Q: What chemical problem does this site pose?

A: The target, the taurine import ATP-binding protein TauB from Chryseobacterium fistulae, presents helices and loops that mix aromatic and aliphatic side chains with charges of both signs. A binder must cover the greasy parts while giving nearby polar groups suitable partners. The structures and binding effects described here are all computed, with none measured.

Q: Here are the sequences.

Target: MNILEVNNFNVKINKFALNIPELVVKQGDIFHIKGKNGVGKTVFLNTLMGFMNYSGKLKITTKDVKGFINNDTLIPYLYPSEYFRYLEKANSNNKYLENCKSFSKLLKFDIDEKKYIRDLSEGNKKKVGIISILSLENDLMIFDEPYAYLDDFSCNVLDDFFINKKPDSTIIFSSHQETKVANDSFDFSEL

Starting minibinder: MEKVKKIAKKLGLPVFQSGEPESEDQKERIIKSLREDGEKRKKYAESEEEYQELLDEAEELIKEL

Co-folded model of the target and the binder:
């Protein structure tokens, strides 16, 4: 069963244009969007999140879509624990904070860090964003460059997290790196 | 609640859809965060003026939480 179907998709922003004739993602996939920076990966992921206007057809068969698109979606003047508590109140999942603590431990991130998110390293900002989404139980998770700024240990932990979400969640992520865990992909450099 | 979702979508700010502040101090820090990231998000609006109006509406809604 397909969770995402794209047909004759077009977005234009100033002089940049993205055209996707066809793209399909199956439910339960870990789907890798390949390509160098600047080929439109982030534009496409923002469109899936509902942040961009487009033409053509884009069908997502669930309304339960969450994602982390780079560090800009964080709240910079909150502490990490405050950010997670803020998000918990919007969830019907009473295990959310417990999940945040568990994922933080596995990623060696201090959930009680006393720095504002704005003052964290890029890697630790990335971990906050990843933890915030993986702690949810939702149908479709979207990640923009989730491996960027992470060391090898953290990348391997993230791979395990993605695998452990199958088959209940579908993951769409962008990366310029090769991946061990994706079971399908689309290379935006071939557009 | 519907107004908040509409504004959040236009601003690309799912965070407004997601939670409630725990205190007036936290509310002010969320508003500060919204305005400091404003330049990065104004591409989602049709004009600078529309973007500033959406920010003002979002701030007002946050203050009433």
């Amino acid at each position: 069963m397909n969770i995402l179907e794209v047909n004759n998709f077009n977005v234009k922003i100033n002089k940049f244009a993205l055209n996707i004739p066809e793209l399909v993602v199956k439910q339960g996939d870990i789907f890798h969007i390949k390509g160098k920076n600047g080929v439109g990966k982030t534009v496409f992921l923002n469109t899936l999140m509902g942040f961009m206007n487009y033409s053509g057809k884009l069908k997502i068969t669930t309304k339960d879509v969450k994602g982390f698109i780079n560090n800009d979606t964080l709240i910079p003047y909150l502490y990490p624990s405050e950010y997670f508590r803020y998000l918990e109140k919007a969830n019907s999942n009473n295990k959310y904070l417990e999940n945040c603590k568990s994922f933080s431990k596995l990623l060696k991130f201090d959930i009680d860090e006393k720095k504002y998110i704005r003052d964290l390293s890029e890697g630790n900002k990335k971990k906050v964003g990843i933890i915030s989404i993986l702690s949810l139980e939702n149908d479709l998770m979207i990640f923009d460059e989730p491996y960027a700024y992470l060391d090898d240990f953290s990348c391997n932990v993230l791979d395990d997290f993605f695998i452990n979400k199958k088959p209940d969640s579908t993951i769409i992520f962008s990366s310029h790196q090769e991946t061990k865990v994706a079971n399908d992909s689309f290379d935006f450099s071939e557009l | 609640m519907e107004k908040v979702k509409k504004i959040a979508k236009k601003l690309g700010l799912p965070v407004f859809q997601s939670g409630e502040p725990e205190s007036e101090d936290q509310k002010e820090r969320i508003i500060k965060s919204l305005r400091e990231d404003g330049e990065k998000r104004k591409k989602y609006a049709e004009s600078e003026e529309e973007y500033q109006e959406l920010l003002d509406e979002a701030e007002e809604l946050i203050k009433e939480l």

Do F to Y at position 16 and I to L at position 30 improve complementarity at the interface?

A: Yes, predicted binding improves greatly, and both carry forward. F16 only grazes target Y86, whereas Y16, in the binder's loop, rests on target I75 and makes a backbone hydrogen bond to Y86. In the second helix, L30 keeps isoleucine's contacts with target L78 and Y86 and adds I75. Fuller hydrophobic coverage may explain the gain, but neither substitution can be credited alone.

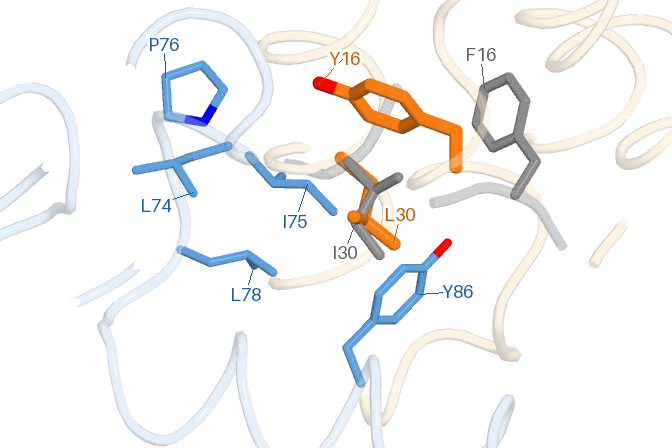
F to Y at position 16 and I to L at position 30, with old side chains gray, new ones orange, and target residues, including I75, L78 and Y86, blue. These views use one predicted model apiece and draw its polar contacts as dashes; only those that persist from model to model count as bonds in the text.

Q: Does R to L at position 29 weaken or strengthen the binder's grip?

A: It sharply weakens the predicted grip. From the second helix, R29 forms a salt bridge with target E82, hydrogen-bonds to the Y77 backbone and lies against Y77 and Y116. Leucine cannot supply those polar bonds, and no reliable binding pose emerges.

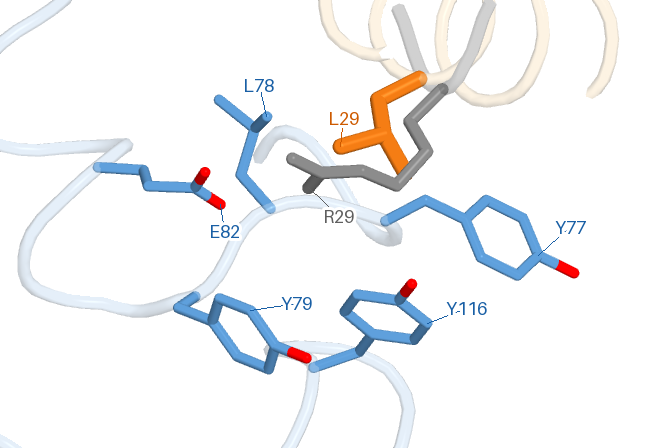
R to L at position 29, overlaid on the earlier pose, beside target Y77, E82 and Y116.

Q: Where does R to L at position 29, combined with S to F at position 33, stand relative to the running best?

A: Far behind in predicted binding, again without a trustworthy pose. S33 touches target P76 and hydrogen-bonds to the Y77 backbone, and phenylalanine lacks its hydroxyl. Losing the arginine is already very costly, so phenylalanine's own effect is unclear.

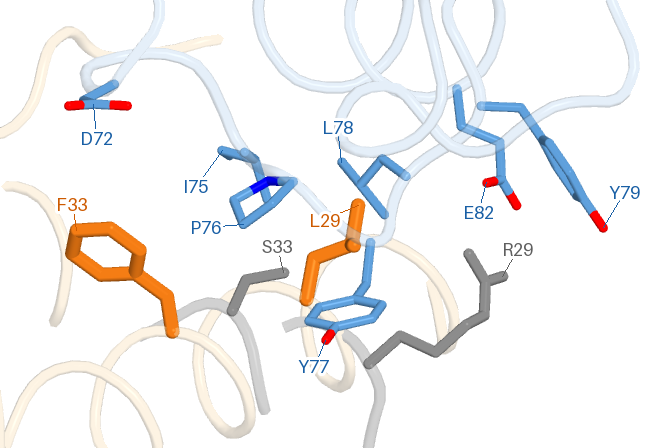
R to L at position 29 and S to F at position 33, overlaid on the earlier pose, near target P76, Y77 and E82.

Q: Does G to A at position 19 improve the fit?

A: Yes, modelled binding improves, and the alanine stays. This loop glycine hardly reaches target Y86 and K89, while alanine settles against both. Its methyl may fill a gap or steady the loop. The binder's S33, E36 and K40 also gain contacts.

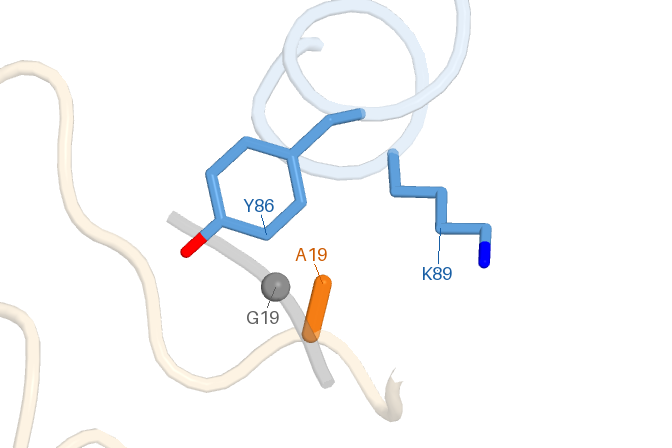
G to A at position 19, with target Y86 and K89.

Q: Does V to K at position 15 loosen or tighten the hold?

A: It is predicted to loosen it. The loop's V15 nestles against target I75 and Y83. Lysine instead touches target T73 and L74 and hydrogen-bonds to the backbone at D72, L74 and Y86, while the new S33, E36 and K40 contacts vanish. Those bonds apparently cannot repay the lost packing.

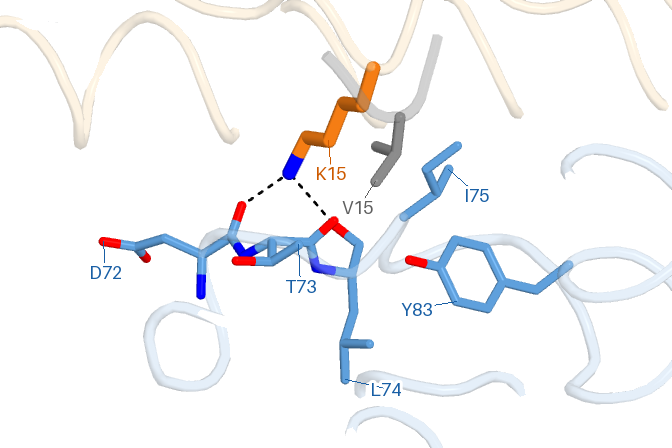
V to K at position 15, with target D72, T73, L74, I75 and Y83.

Q: How does K to L at position 9 compare with the running best?

A: It falls behind in the predictions. Both side chains, on the first helix, only brush target F51, so the contacts do not explain the loss.

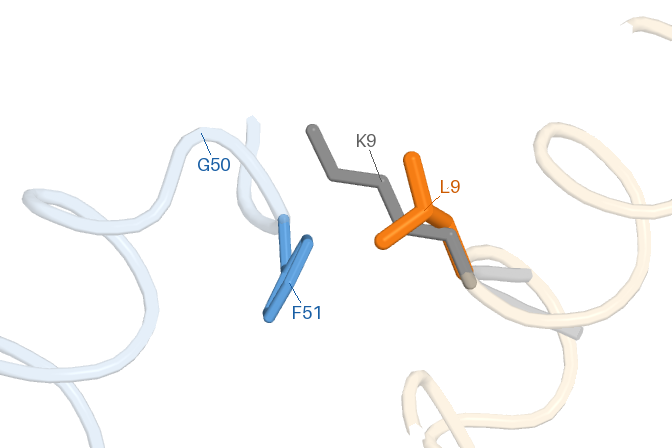
K to L at position 9, with the old binder overlaid on the new pose, near target G50 and F51.

Q: Does E to N at position 36 improve complementarity?

A: No, computed binding worsens. E36, on the second helix, sits against target P76, hydrogen-bonds to Y77 and pairs with R118. Asparagine merely skims P76, probably lacking both the reach and the charge.

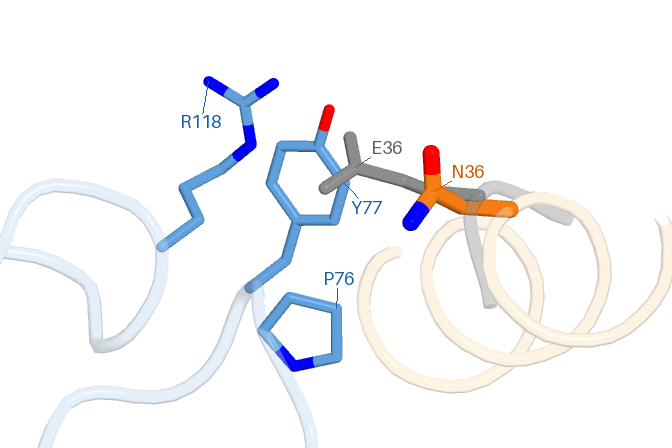
E to N at position 36, with target P76, Y77 and R118.

Q: Does E to Y at position 22 weaken or strengthen the grip?

A: It weakens the predicted grip greatly, leaving no dependable pose. The loop's E22 forms a salt bridge with target R85, despite lying near the like-charged E82. Neutral tyrosine cannot replace that pairing.

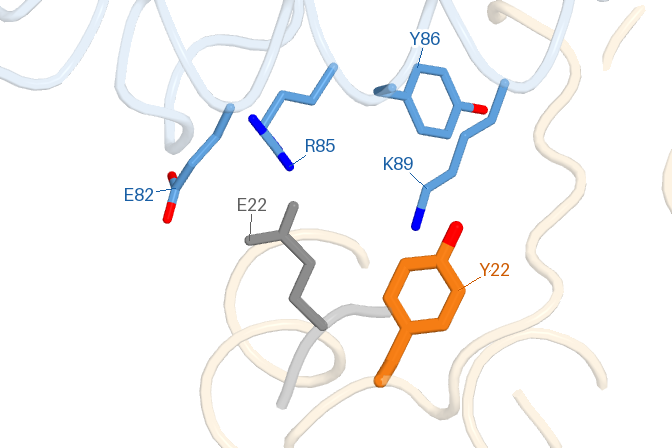
E to Y at position 22, with target E82, R85, Y86 and K89.

Q: Where does E to H at position 20 stand?

A: Behind the running best in modelled binding. E20 makes a backbone hydrogen bond to target K89, while histidine only grazes Y86. The binder's A19 also loses its packing, suggesting that the loop shifts.

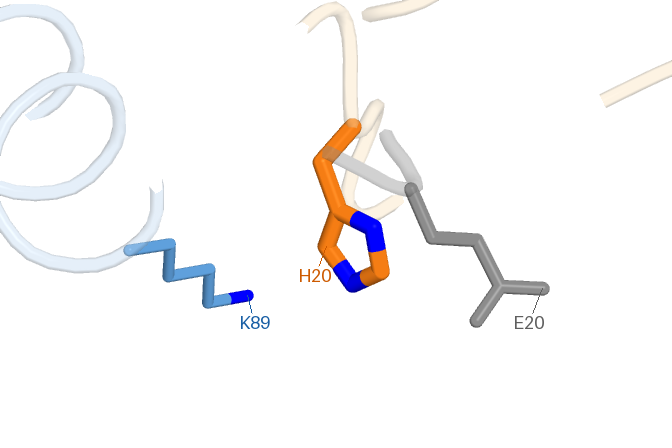
E to H at position 20, with target K89.

Q: Does K to V at position 40 make a better match?

A: No, predicted binding is about unchanged, and lysine stays. K40, on the second helix, touches target D72 and forms a salt bridge with it, whereas valine makes no lasting contact. That pairing seems to contribute little.

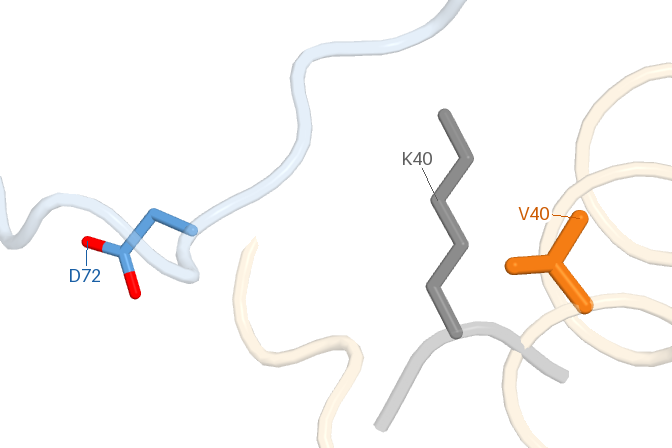
K to V at position 40, with target D72.

Q: What does R to M at position 29 do to the grip?

A: The model has it far weaker, with no credible pose. Methionine is long and flexible, but cannot reproduce arginine's bonds to target E82 and the Y77 backbone. Together with leucine, it suggests that hydrophobic bulk is insufficient here.

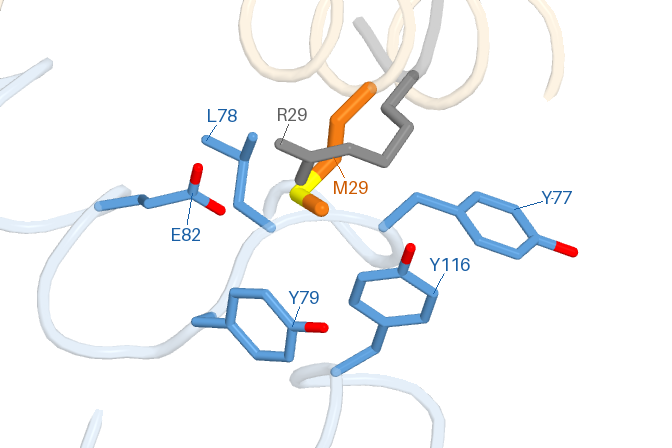
R to M at position 29, overlaid on the earlier pose, beside target Y77, E82 and Y116.

Q: How does E to A at position 22 rank against the running best?

A: Far behind in the predictions, and no convincing pose appears. Small alanine and large tyrosine both remove the salt bridge to target R85, which points to the missing carboxylate more than to crowding.

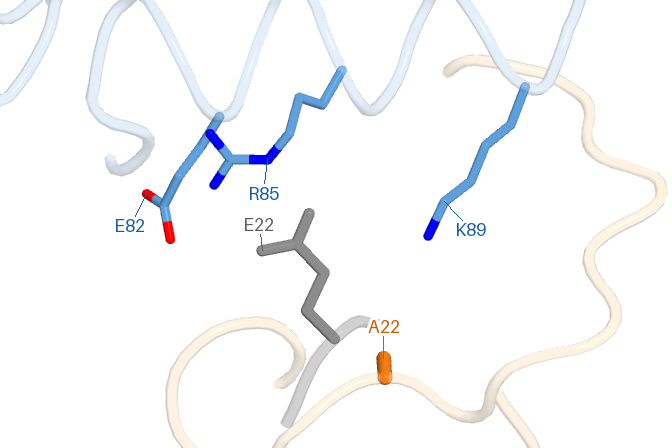
E to A at position 22, overlaid on the earlier pose, near target E82, R85 and K89.

Q: Does Q to W at position 17 improve the fit?

A: No, predicted binding worsens. Q17 lies against target Y86 and A90 and makes a backbone hydrogen bond to Y86. Tryptophan keeps only a glancing touch on Y86, perhaps because its ring is too bulky for this stretch of loop.

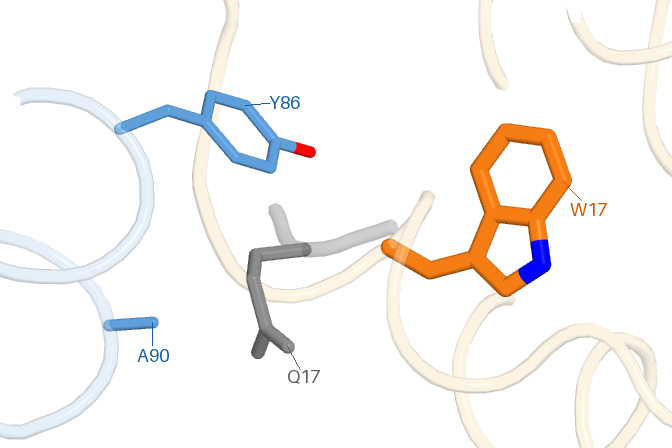
Q to W at position 17, with target Y86 and A90.

Q: Does Y to V at position 16 loosen or tighten the hold?

A: It loosens the computed hold greatly. Tyrosine covers target I75, while valine gives that up and scarcely meets Y86. The binder's E36 also loses its packing on target P76. Valine is probably too short.

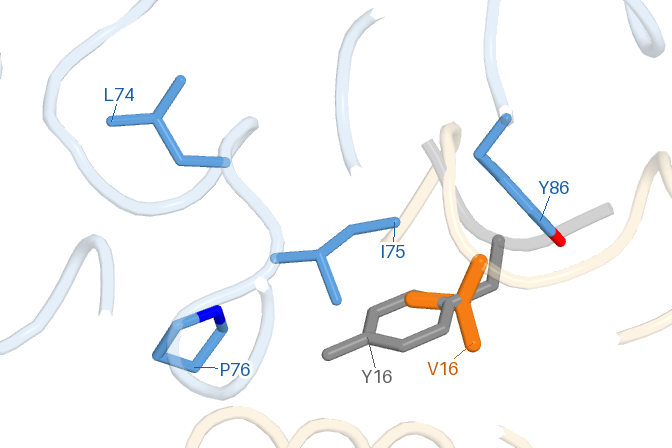
Y to V at position 16, with target I75, P76 and Y86.

Q: Where does E to M at position 20 stand?

A: Behind the running best, as modelled. Like histidine, methionine loses the backbone hydrogen bond to target K89, and the binder's E36 and K40 lose contacts too. Glutamate may help position the loop, though the contacts do not show how.

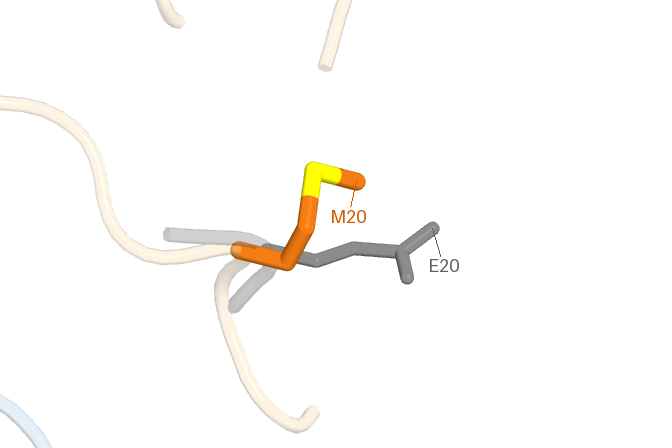
E to M at position 20, with no target residue near enough to draw.

Q: Does L to F at position 30 improve complementarity?

A: No, predicted binding worsens. Leucine touches target I75, L78 and Y86, while phenylalanine retains only Y86. Despite new bonds elsewhere, the rigid ring seems to suit this hydrophobic patch less well.

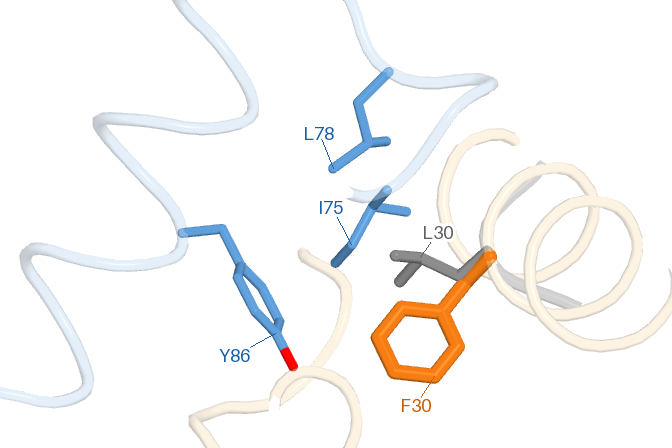
L to F at position 30, with target I75, L78 and Y86.

Q: Do E to D at position 22 and G to A at position 38 weaken or strengthen the grip?

A: Together they weaken the predicted grip. Aspartate stays near target E82 but loses the salt bridge to R85, and neither residue at position 38, in the second helix, steadily contacts the target. The shorter acid is the likelier cause, though this trial cannot separate them.

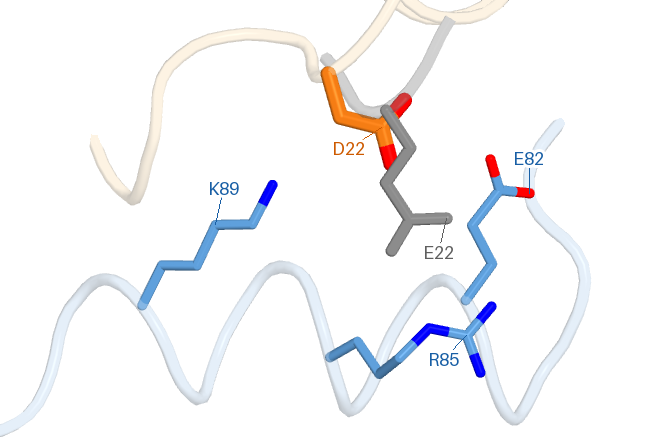
E to D at position 22, with target E82, R85 and K89.

Q: Where does D to N at position 37 stand relative to the running best?

A: Ahead in predicted binding, so it is kept. D37, on the second helix, rests on target P76, while asparagine hydrogen-bonds to the backbone of D72 and L74. Its amide can donate to carbonyls, as a carboxylate cannot, and removing a negative charge near D72 may help. The binder's R41 gains packing on target T73, although A19 leaves Y86.

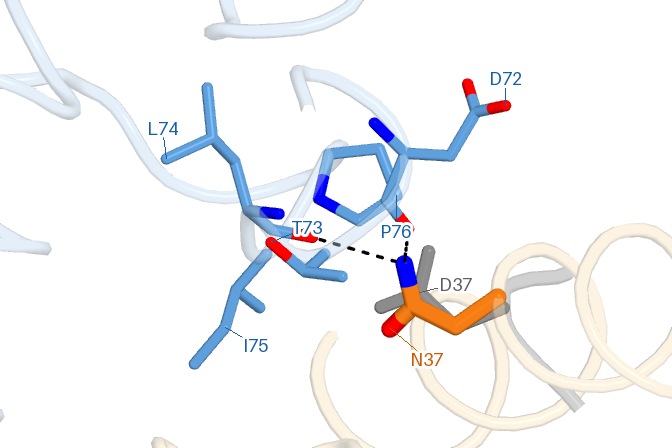
D to N at position 37, with target D72, L74 and P76.

Q: Which design is best overall?

A: The one combining Y16, A19, L30 and N37. It is predicted to bind far better than the start, with a confidently modelled interface.

Final sequence: MEKVKKIAKKLGLPVYQSAEPESEDQKERLIKSLRENGEKRKKYAESEEEYQELLDEAEELIKEL

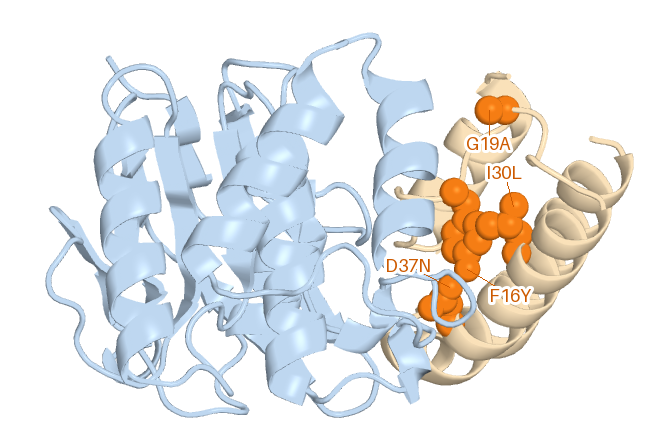
The final complex, with the target pale blue, the binder pale orange and the substituted side chains as orange spheres.

Q: What does this target want from a binder?

A: The predictions favor a hydrophobic center around target I75, L78 and Y86, covered by the binder's valine at 15, large aromatic at 16 and leucine at 30. Around it they favor charged side chains with enough reach: arginine at 29 for target E82 and the Y77 backbone, glutamate at 22 for R85, and glutamate at 36 for Y77 and R118. Alanine at 19 and an amide at 37 help, Q17 and E20 are worth keeping, and position 40 tolerates valine.

They disfavor neutral replacements at 22, 29 and 36, lysine at 15, leucine at 9, a short side chain at 16, and bulky rings at 17 or 30.